# Fitting a nanobody to a tetratricopeptide repeat protein

The target, a tetratricopeptide repeat protein from Didymodactylos carnosus: MGELDKAEKYYKRLLSELTVGDSGIADCYIGLGLVHRDKGEYDLALMNYEKALKIELKALPPDHPLLASTYSNIGLLHEATRTWQSALEYHSKAAEIRRKSLPTTHPQLVTTENDIRRVKAQLK

The starting nanobody: QVQLQESGGGSVQAGGSLTLSCAASGYIIILFATGWFRQAPGKENEGVAAINLIDGSTTYADSVKGRFTISRDNAKDTVYLRMNSLKPEDTAIYYCASSTGFGFFGGPFQYWGQGTQVTVSS

Predicted structure:
């Protein structure tokens, strides 16, 4: 059994043990999204990230750092599927949050700005 | 919410040692990897070291192999970076970050600390 299959089973087990309203539910969906992305199953990865995003948008303020991370993950999936305009939209959402809260040298902000530059180059 | 707090930064002369700590709190059962990244003035961000919290395997940047050691203390939910034989080029803000994915798949880390300054004088 591969490590990705073990991770998938683990997150599904945790998810089955959590109750409605538990803050860990979104984290489990993020974990499943990463597992499916690494398996190359991009539609499933996006489905899981969107479930996490729905929970996060209801539970967190709109400038919360976890939202920026989820937006960035979705942007990267759109790059992998070559849906460049959507990739730009999600990376821009991540950058909007990160520019307000992080120094310009912070690794997360630097990465997001590089992602935007890369995606804009594809749209030209 | 998972939160990460770095500590242990400071100033040291070249050849010295420091140990950084990354304490995790919140729903940490979902964390599968913790890594250290650094940002030096005028340089791109660099991954330094990482540990898989499930199997204990480690990865190091070539620039720090043999000098830095990443380890963990499960009882305190803490990951350490022991930095020996420090050089002026190791001067940077060091950030810990954690991921909900297995190992390092090159994917994004979801949880980040605020950073701790390490300064190595010649």

The site lay mostly on helices. The nanobody's CDR1 loop met target Tyr10, Tyr11, Leu14 and Asp27, while CDR3 stretched from target Glu3 across Ile30 and Leu34 to Ser69. The framework rested on the target's Thr105 to Gln108.

All structures and binding outcomes here came from a prediction model, and none was measured experimentally. Residues are numbered sequentially along each chain, without an antibody numbering scheme. Every edit was made in the nanobody, on the best design so far, called the current lead.

## CDR1 and the middle of CDR3

The first trial combined Ile29→Ser in CDR1 with Phe102→Tyr in CDR3. Ile29 had packed against target Leu14 and made a backbone hydrogen bond to Tyr10, while Phe102 lay on target Glu3 and Ala7. The pair was predicted to be harmless, with no real gain, and was not kept. Ser29 held the backbone bond but lost Leu14, and Tyr102 touched only Glu3, suggesting that neither lost contact was essential.

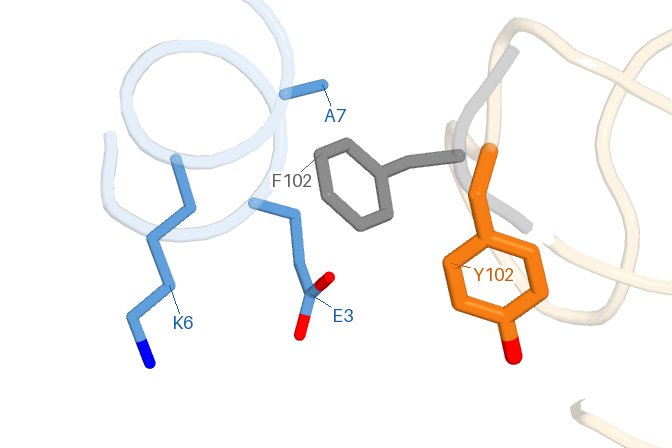
Phe102→Tyr beside target Glu3, Lys6 and Ala7, with the old side chain gray, the new one orange and target residues blue. These views use one predicted model apiece and draw its polar contacts as dashes; the text goes by what most predictions agree on, which may be fewer bonds.

The second trial paired Phe102→Tyr with Gly101→Ser, at a glycine that only grazed target Tyr11 and Leu34. It scored about level with the current lead, which stayed. Ser101 settled against Leu34, while Tyr102 had no lasting contact. A small gain may have offset a small loss, or neither mattered much.

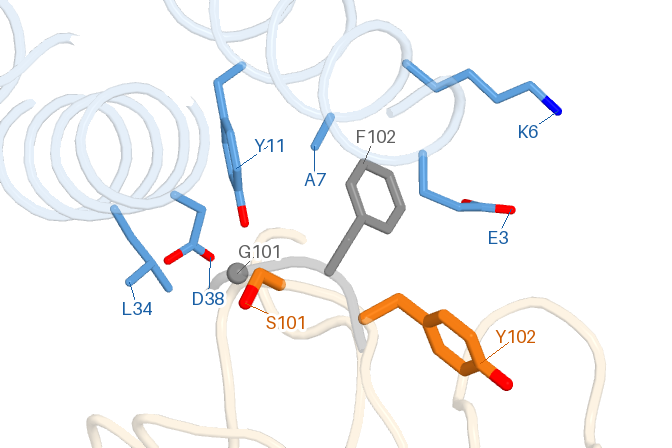
Phe102→Tyr and Gly101→Ser, shown with target Glu3, Ala7, Tyr11 and Leu34.

Next came Gly107→Arg, where CDR3 had just brushed target Arg37. The calculation neither favored nor disfavored it, and the glycine remained. The new arginine formed a salt bridge with target Asp38 but also approached the positive Arg37, so attraction and repulsion may have cancelled.

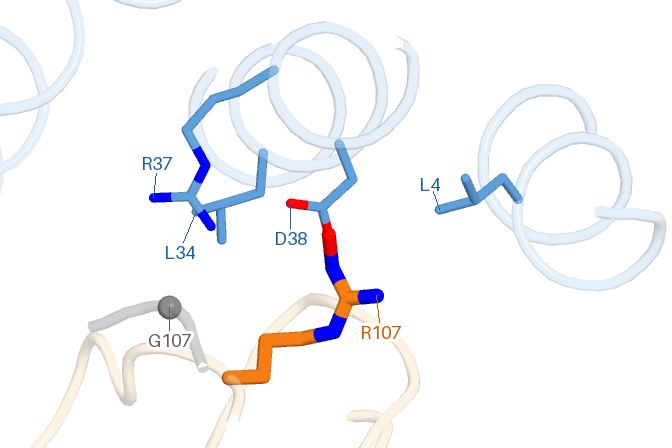
Gly107→Arg near target Leu34, Arg37 and Asp38.

## Around target Tyr11, Gly24 and Asp27

Thr100→Leu changed a CDR3 residue that sat on target Gly31 and made a backbone hydrogen bond to Tyr11. This design was expected to be a stronger binder and became the current lead. Leu100 preserved the bond and packed against target Ile30. Its longer, wholly nonpolar side chain probably covered that hydrophobic surface better than threonine could.

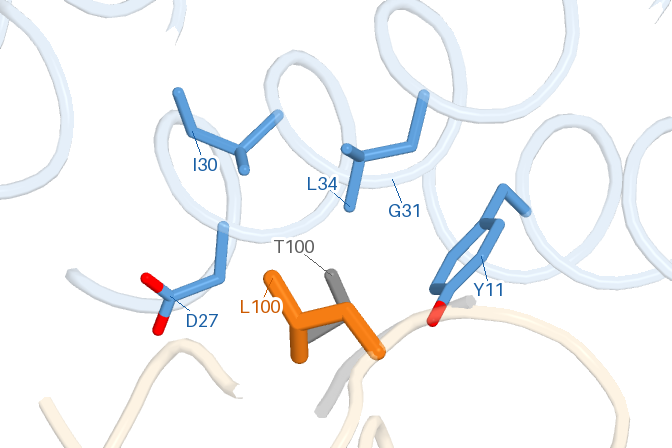
Thr100→Leu among target Tyr11, Asp27, Ile30 and Gly31.

In CDR1, Tyr27→Asn replaced a ring that rested on target Leu18 and Gly24. The edit was predicted to be harmless but no improvement, so tyrosine stayed. Asn27 hardly reached Gly24, which suggested that the ring's packing contributed little in this design.

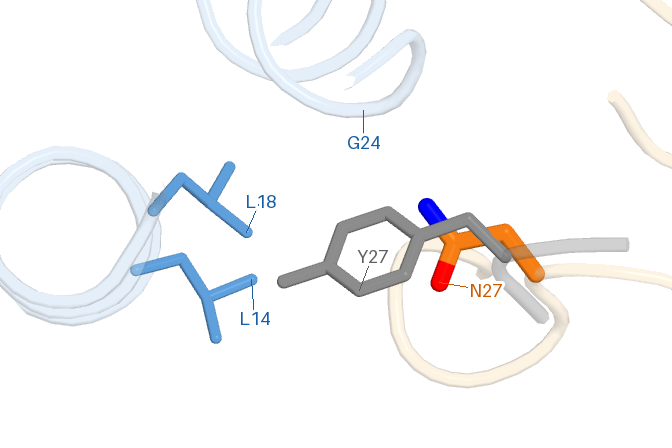
Tyr27→Asn beside target Leu14, Leu18 and Gly24.

The sixth trial made Phe32→His in CDR1 and Gln110→Arg in CDR3. Phe32 had been lying on target Ala7, Tyr10 and Tyr11. Gln110 had packed on target Ile30, with a backbone hydrogen bond to Ser69. The result scored far above the current lead, and both edits were carried forward.

Arg110 formed salt bridges with target Asp27 and Glu56, hydrogen-bonded to Ser69 and Thr70, and packed against Ile30 and Leu66. His32 left Ala7 but stayed on the tyrosines, hydrogen-bonding to Tyr11, and the nanobody's own Ile30 gained contact with target Cys28. Arginine suits such a spot, since its long stem can cross nonpolar residues while its charged tip reaches acids. That was a plausible source of the gain, although neither edit was tried alone.

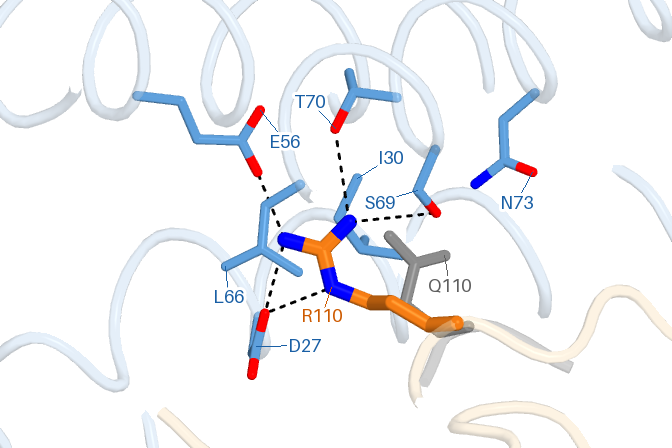
Gln110→Arg with target Asp27, Ile30, Glu56, Leu66, Ser69 and Thr70.

Ile30→Thr then altered the CDR1 residue that packed on target Tyr11, Asp27 and Cys28 and made a backbone hydrogen bond to Tyr11. It was predicted to be very harmful and was dropped. Thr30 turned to target Tyr10 for both packing and hydrogen bonds. Its neighbors rearranged too: nanobody Ile29 lost its bond to Tyr10, and nanobody Ile28 replaced Tyr27 against target Gly24. The isoleucine had apparently anchored the loop in a way that a smaller, polar residue could not.

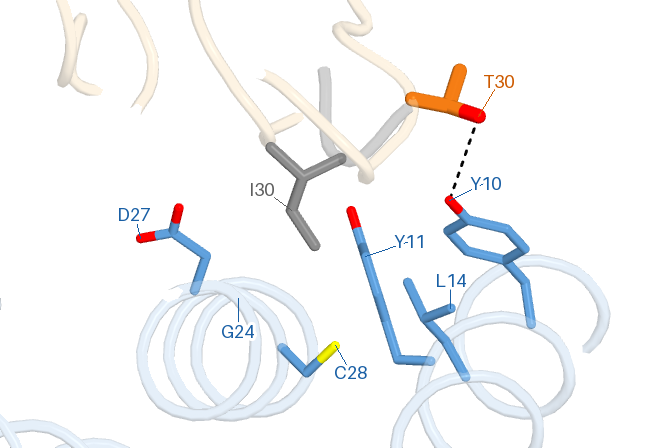
Ile30→Thr in the nanobody, facing target Tyr10, Tyr11, Asp27 and Cys28.

Leu100→Asn followed, at a leucine now packed against target Asp27 and Ile30. The calculation strongly disfavored it, and leucine was retained. Asn100 kept the backbone bond to Tyr11 and added a hydrogen bond to Asp27's backbone, but the leucine's packing was gone, as was that of nanobody Tyr111 on Asp27. The new bond probably could not repay the cost of removing water from an amide and giving up nonpolar contact.

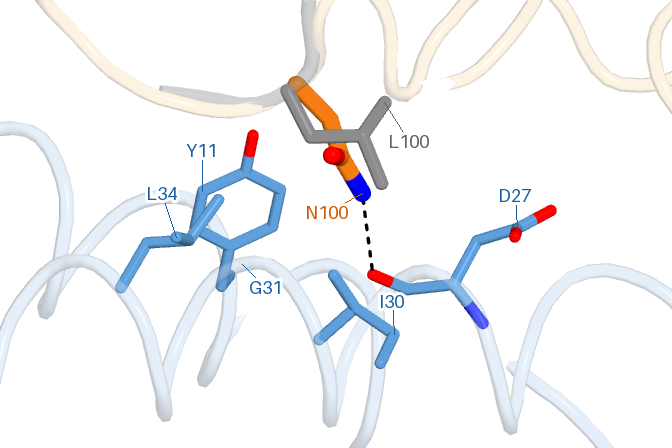
Leu100→Asn among target Tyr11, Asp27, Ile30 and Gly31.

Tyr27→Leu revisited the CDR1 ring on target Leu18 and Gly24. The variant was expected to be a weaker binder and was set aside. Leu27 found no stable contact, and nanobody Ile29 traded its backbone bond to target Tyr10 for packing on Tyr10, Tyr11 and Asp27. Nanobody Gln1 also lost its hold on target Ser23 and Leu66. Since asparagine had been tolerated, albeit in an earlier lead, the shift in the loop seemed a likelier cause than loss of the ring itself.

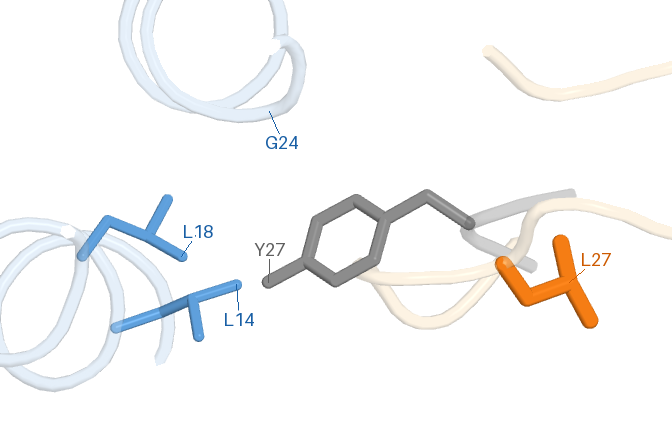
Tyr27→Leu beside target Leu14, Leu18 and Gly24.

His32→Leu replaced the histidine that lay on target Tyr10 and Tyr11 and hydrogen-bonded to the latter. This was predicted to be helpful, and the design became the current lead. Leu32 packed on both tyrosines and recovered Ala7, although the histidine's hydrogen bond went, along with one between nanobody Gln1 and target Ser23. A nonpolar fit to this alanine and these rings appeared to be worth more. Phenylalanine had touched the same residues, but was never compared directly with leucine.

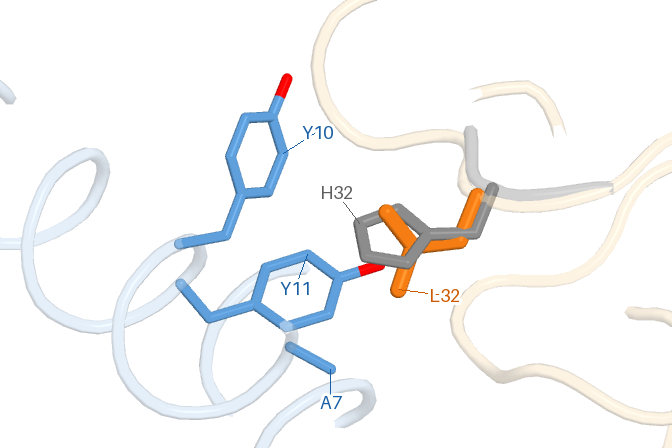
His32→Leu against target Ala7, Tyr10 and Tyr11.

## Along CDR3 and back to CDR1

Ser99→Val changed a CDR3 residue with no persistent target contact. It scored far below the current lead and was discarded. Val99 made no such contact either, so the contacts did not explain the drop. A branched side chain may have disturbed the loop next to Leu100.

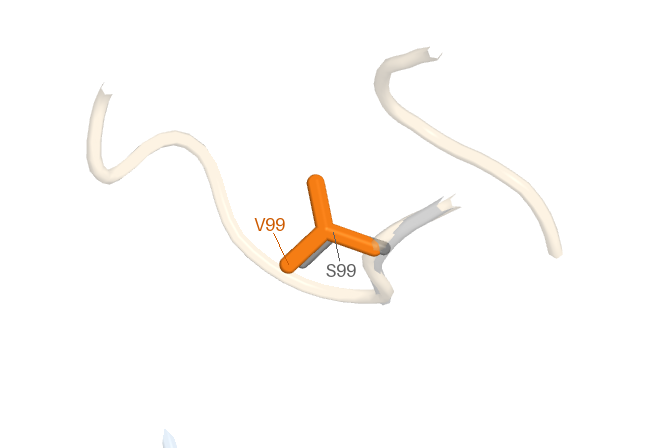
Ser99→Val, with no target residue close enough to draw.

Leu100→Phe put a ring in place of the leucine on target Asp27 and Ile30. A much weaker binder was expected, and the edit was not adopted. Phe100 retained those contacts and the backbone bond, and also pressed on target Tyr11 and Gly31. The wider contact may have reflected crowding by a rigid ring in a space better suited to leucine.

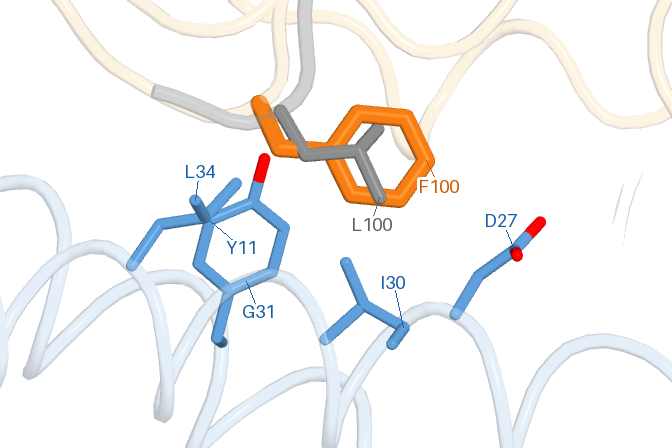
Leu100→Phe among target Tyr11, Asp27, Ile30 and Gly31.

Leu100→Tyr replaced the same leucine, between target Asp27 and Ile30. It was heavily disfavored by the calculation, so Leu100 remained. Tyr100 touched everything phenylalanine had, reached target Leu34 and hydrogen-bonded to Asp27, while nanobody Tyr111 lost its packing on Asp27. Both aromatic results pointed to a limit on size or shape that an added hydrogen bond could not overcome.

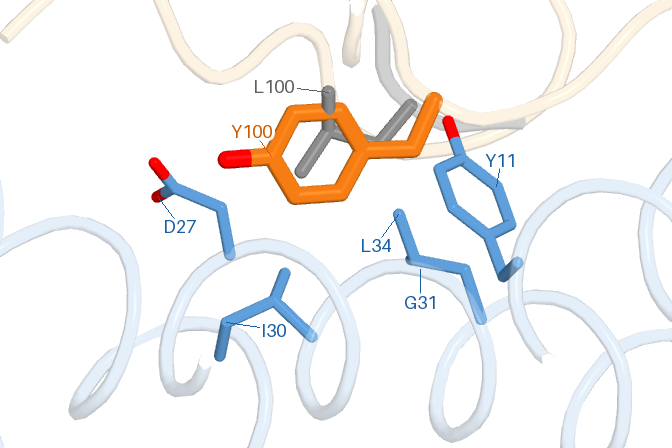
Leu100→Tyr with target Tyr11, Asp27, Ile30, Gly31 and Leu34.

Phe105→Arg altered another CDR3 residue without a lasting target contact. It was predicted to be harmless, and the current lead was unchanged. Arg105 also stayed clear of the target, which probably explained the tolerance, though nanobody Pro108 slipped off target Leu34.

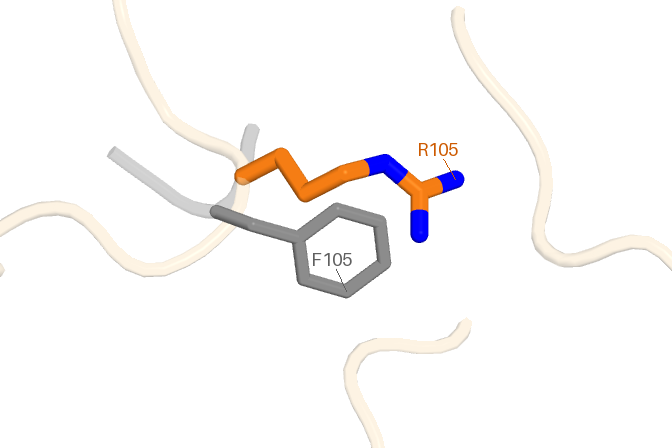
Phe105→Arg, with no target residue near enough to show.

Ile29→Lys and Gly101→Leu were tried together. Ile29 was on target Leu14, with its backbone bond to Tyr10, and Gly101 only skimmed target Tyr11 and Leu34. The pair scored about the same as the current lead and was not carried forward. Lys29 kept the bond but lost Leu14, whereas Leu101 packed on target Leu34 and Val35. Nanobody Tyr27, Leu100 and Phe102 also picked up contacts. The gains may have balanced the loss, or all may have counted for little.

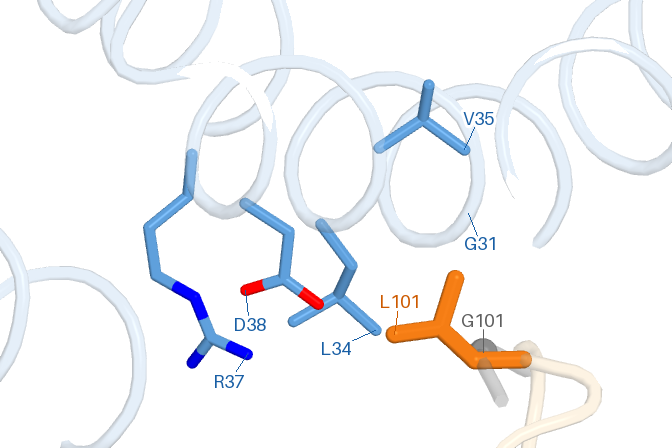
Gly101→Leu near target Gly31, Leu34 and Val35.

## The assembled interface

The best design overall carried Phe32→Leu, Thr100→Leu and Gln110→Arg. It was expected to be a far stronger binder than the start, and its interface was modelled with confidence.

Its sequence: QVQLQESGGGSVQAGGSLTLSCAASGYIIILLATGWFRQAPGKENEGVAAINLIDGSTTYADSVKGRFTISRDNAKDTVYLRMNSLKPEDTAIYYCASSLGFGFFGGPFRYWGQGTQVTVSS

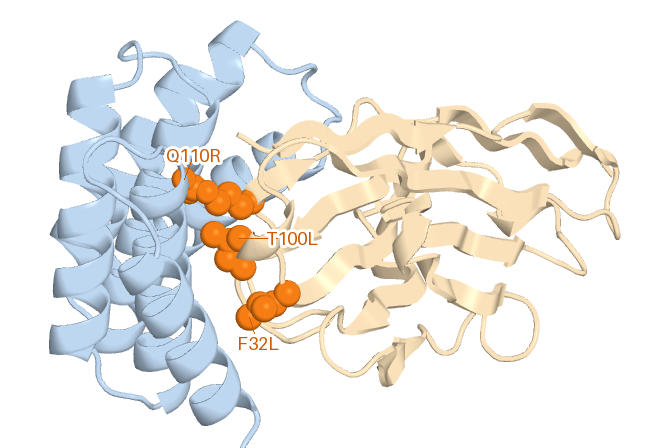
The whole final complex, with the target pale blue, the nanobody pale orange and side chains that differ from the start as orange spheres.

## What this target wants

The predictions favored well-fitted aliphatic side chains around target Tyr11: nanobody Ile30 against Tyr11, Asp27 and Cys28, Leu32 against Ala7 and the tyrosines, and Leu100 against Asp27 and Ile30. The favored design also placed Arg110 between target Asp27 and Glu56, though its separate contribution was untested. Nanobody Tyr111 on target Asp27 and Leu66, and Tyr95 and Trp112 around target Pro107, completed the interface but were never varied.

Nanobody positions 29, 101, 102, 105 and 107 tolerated the edits tried, some only tested in pairs, without predicted gain. The calculation argued against threonine at 30, leucine at 27, valine at 99, and polar or aromatic replacements for Leu100. At the central positions, it preferred a nonpolar side chain of the right size to an extra hydrogen bond or a broader contact.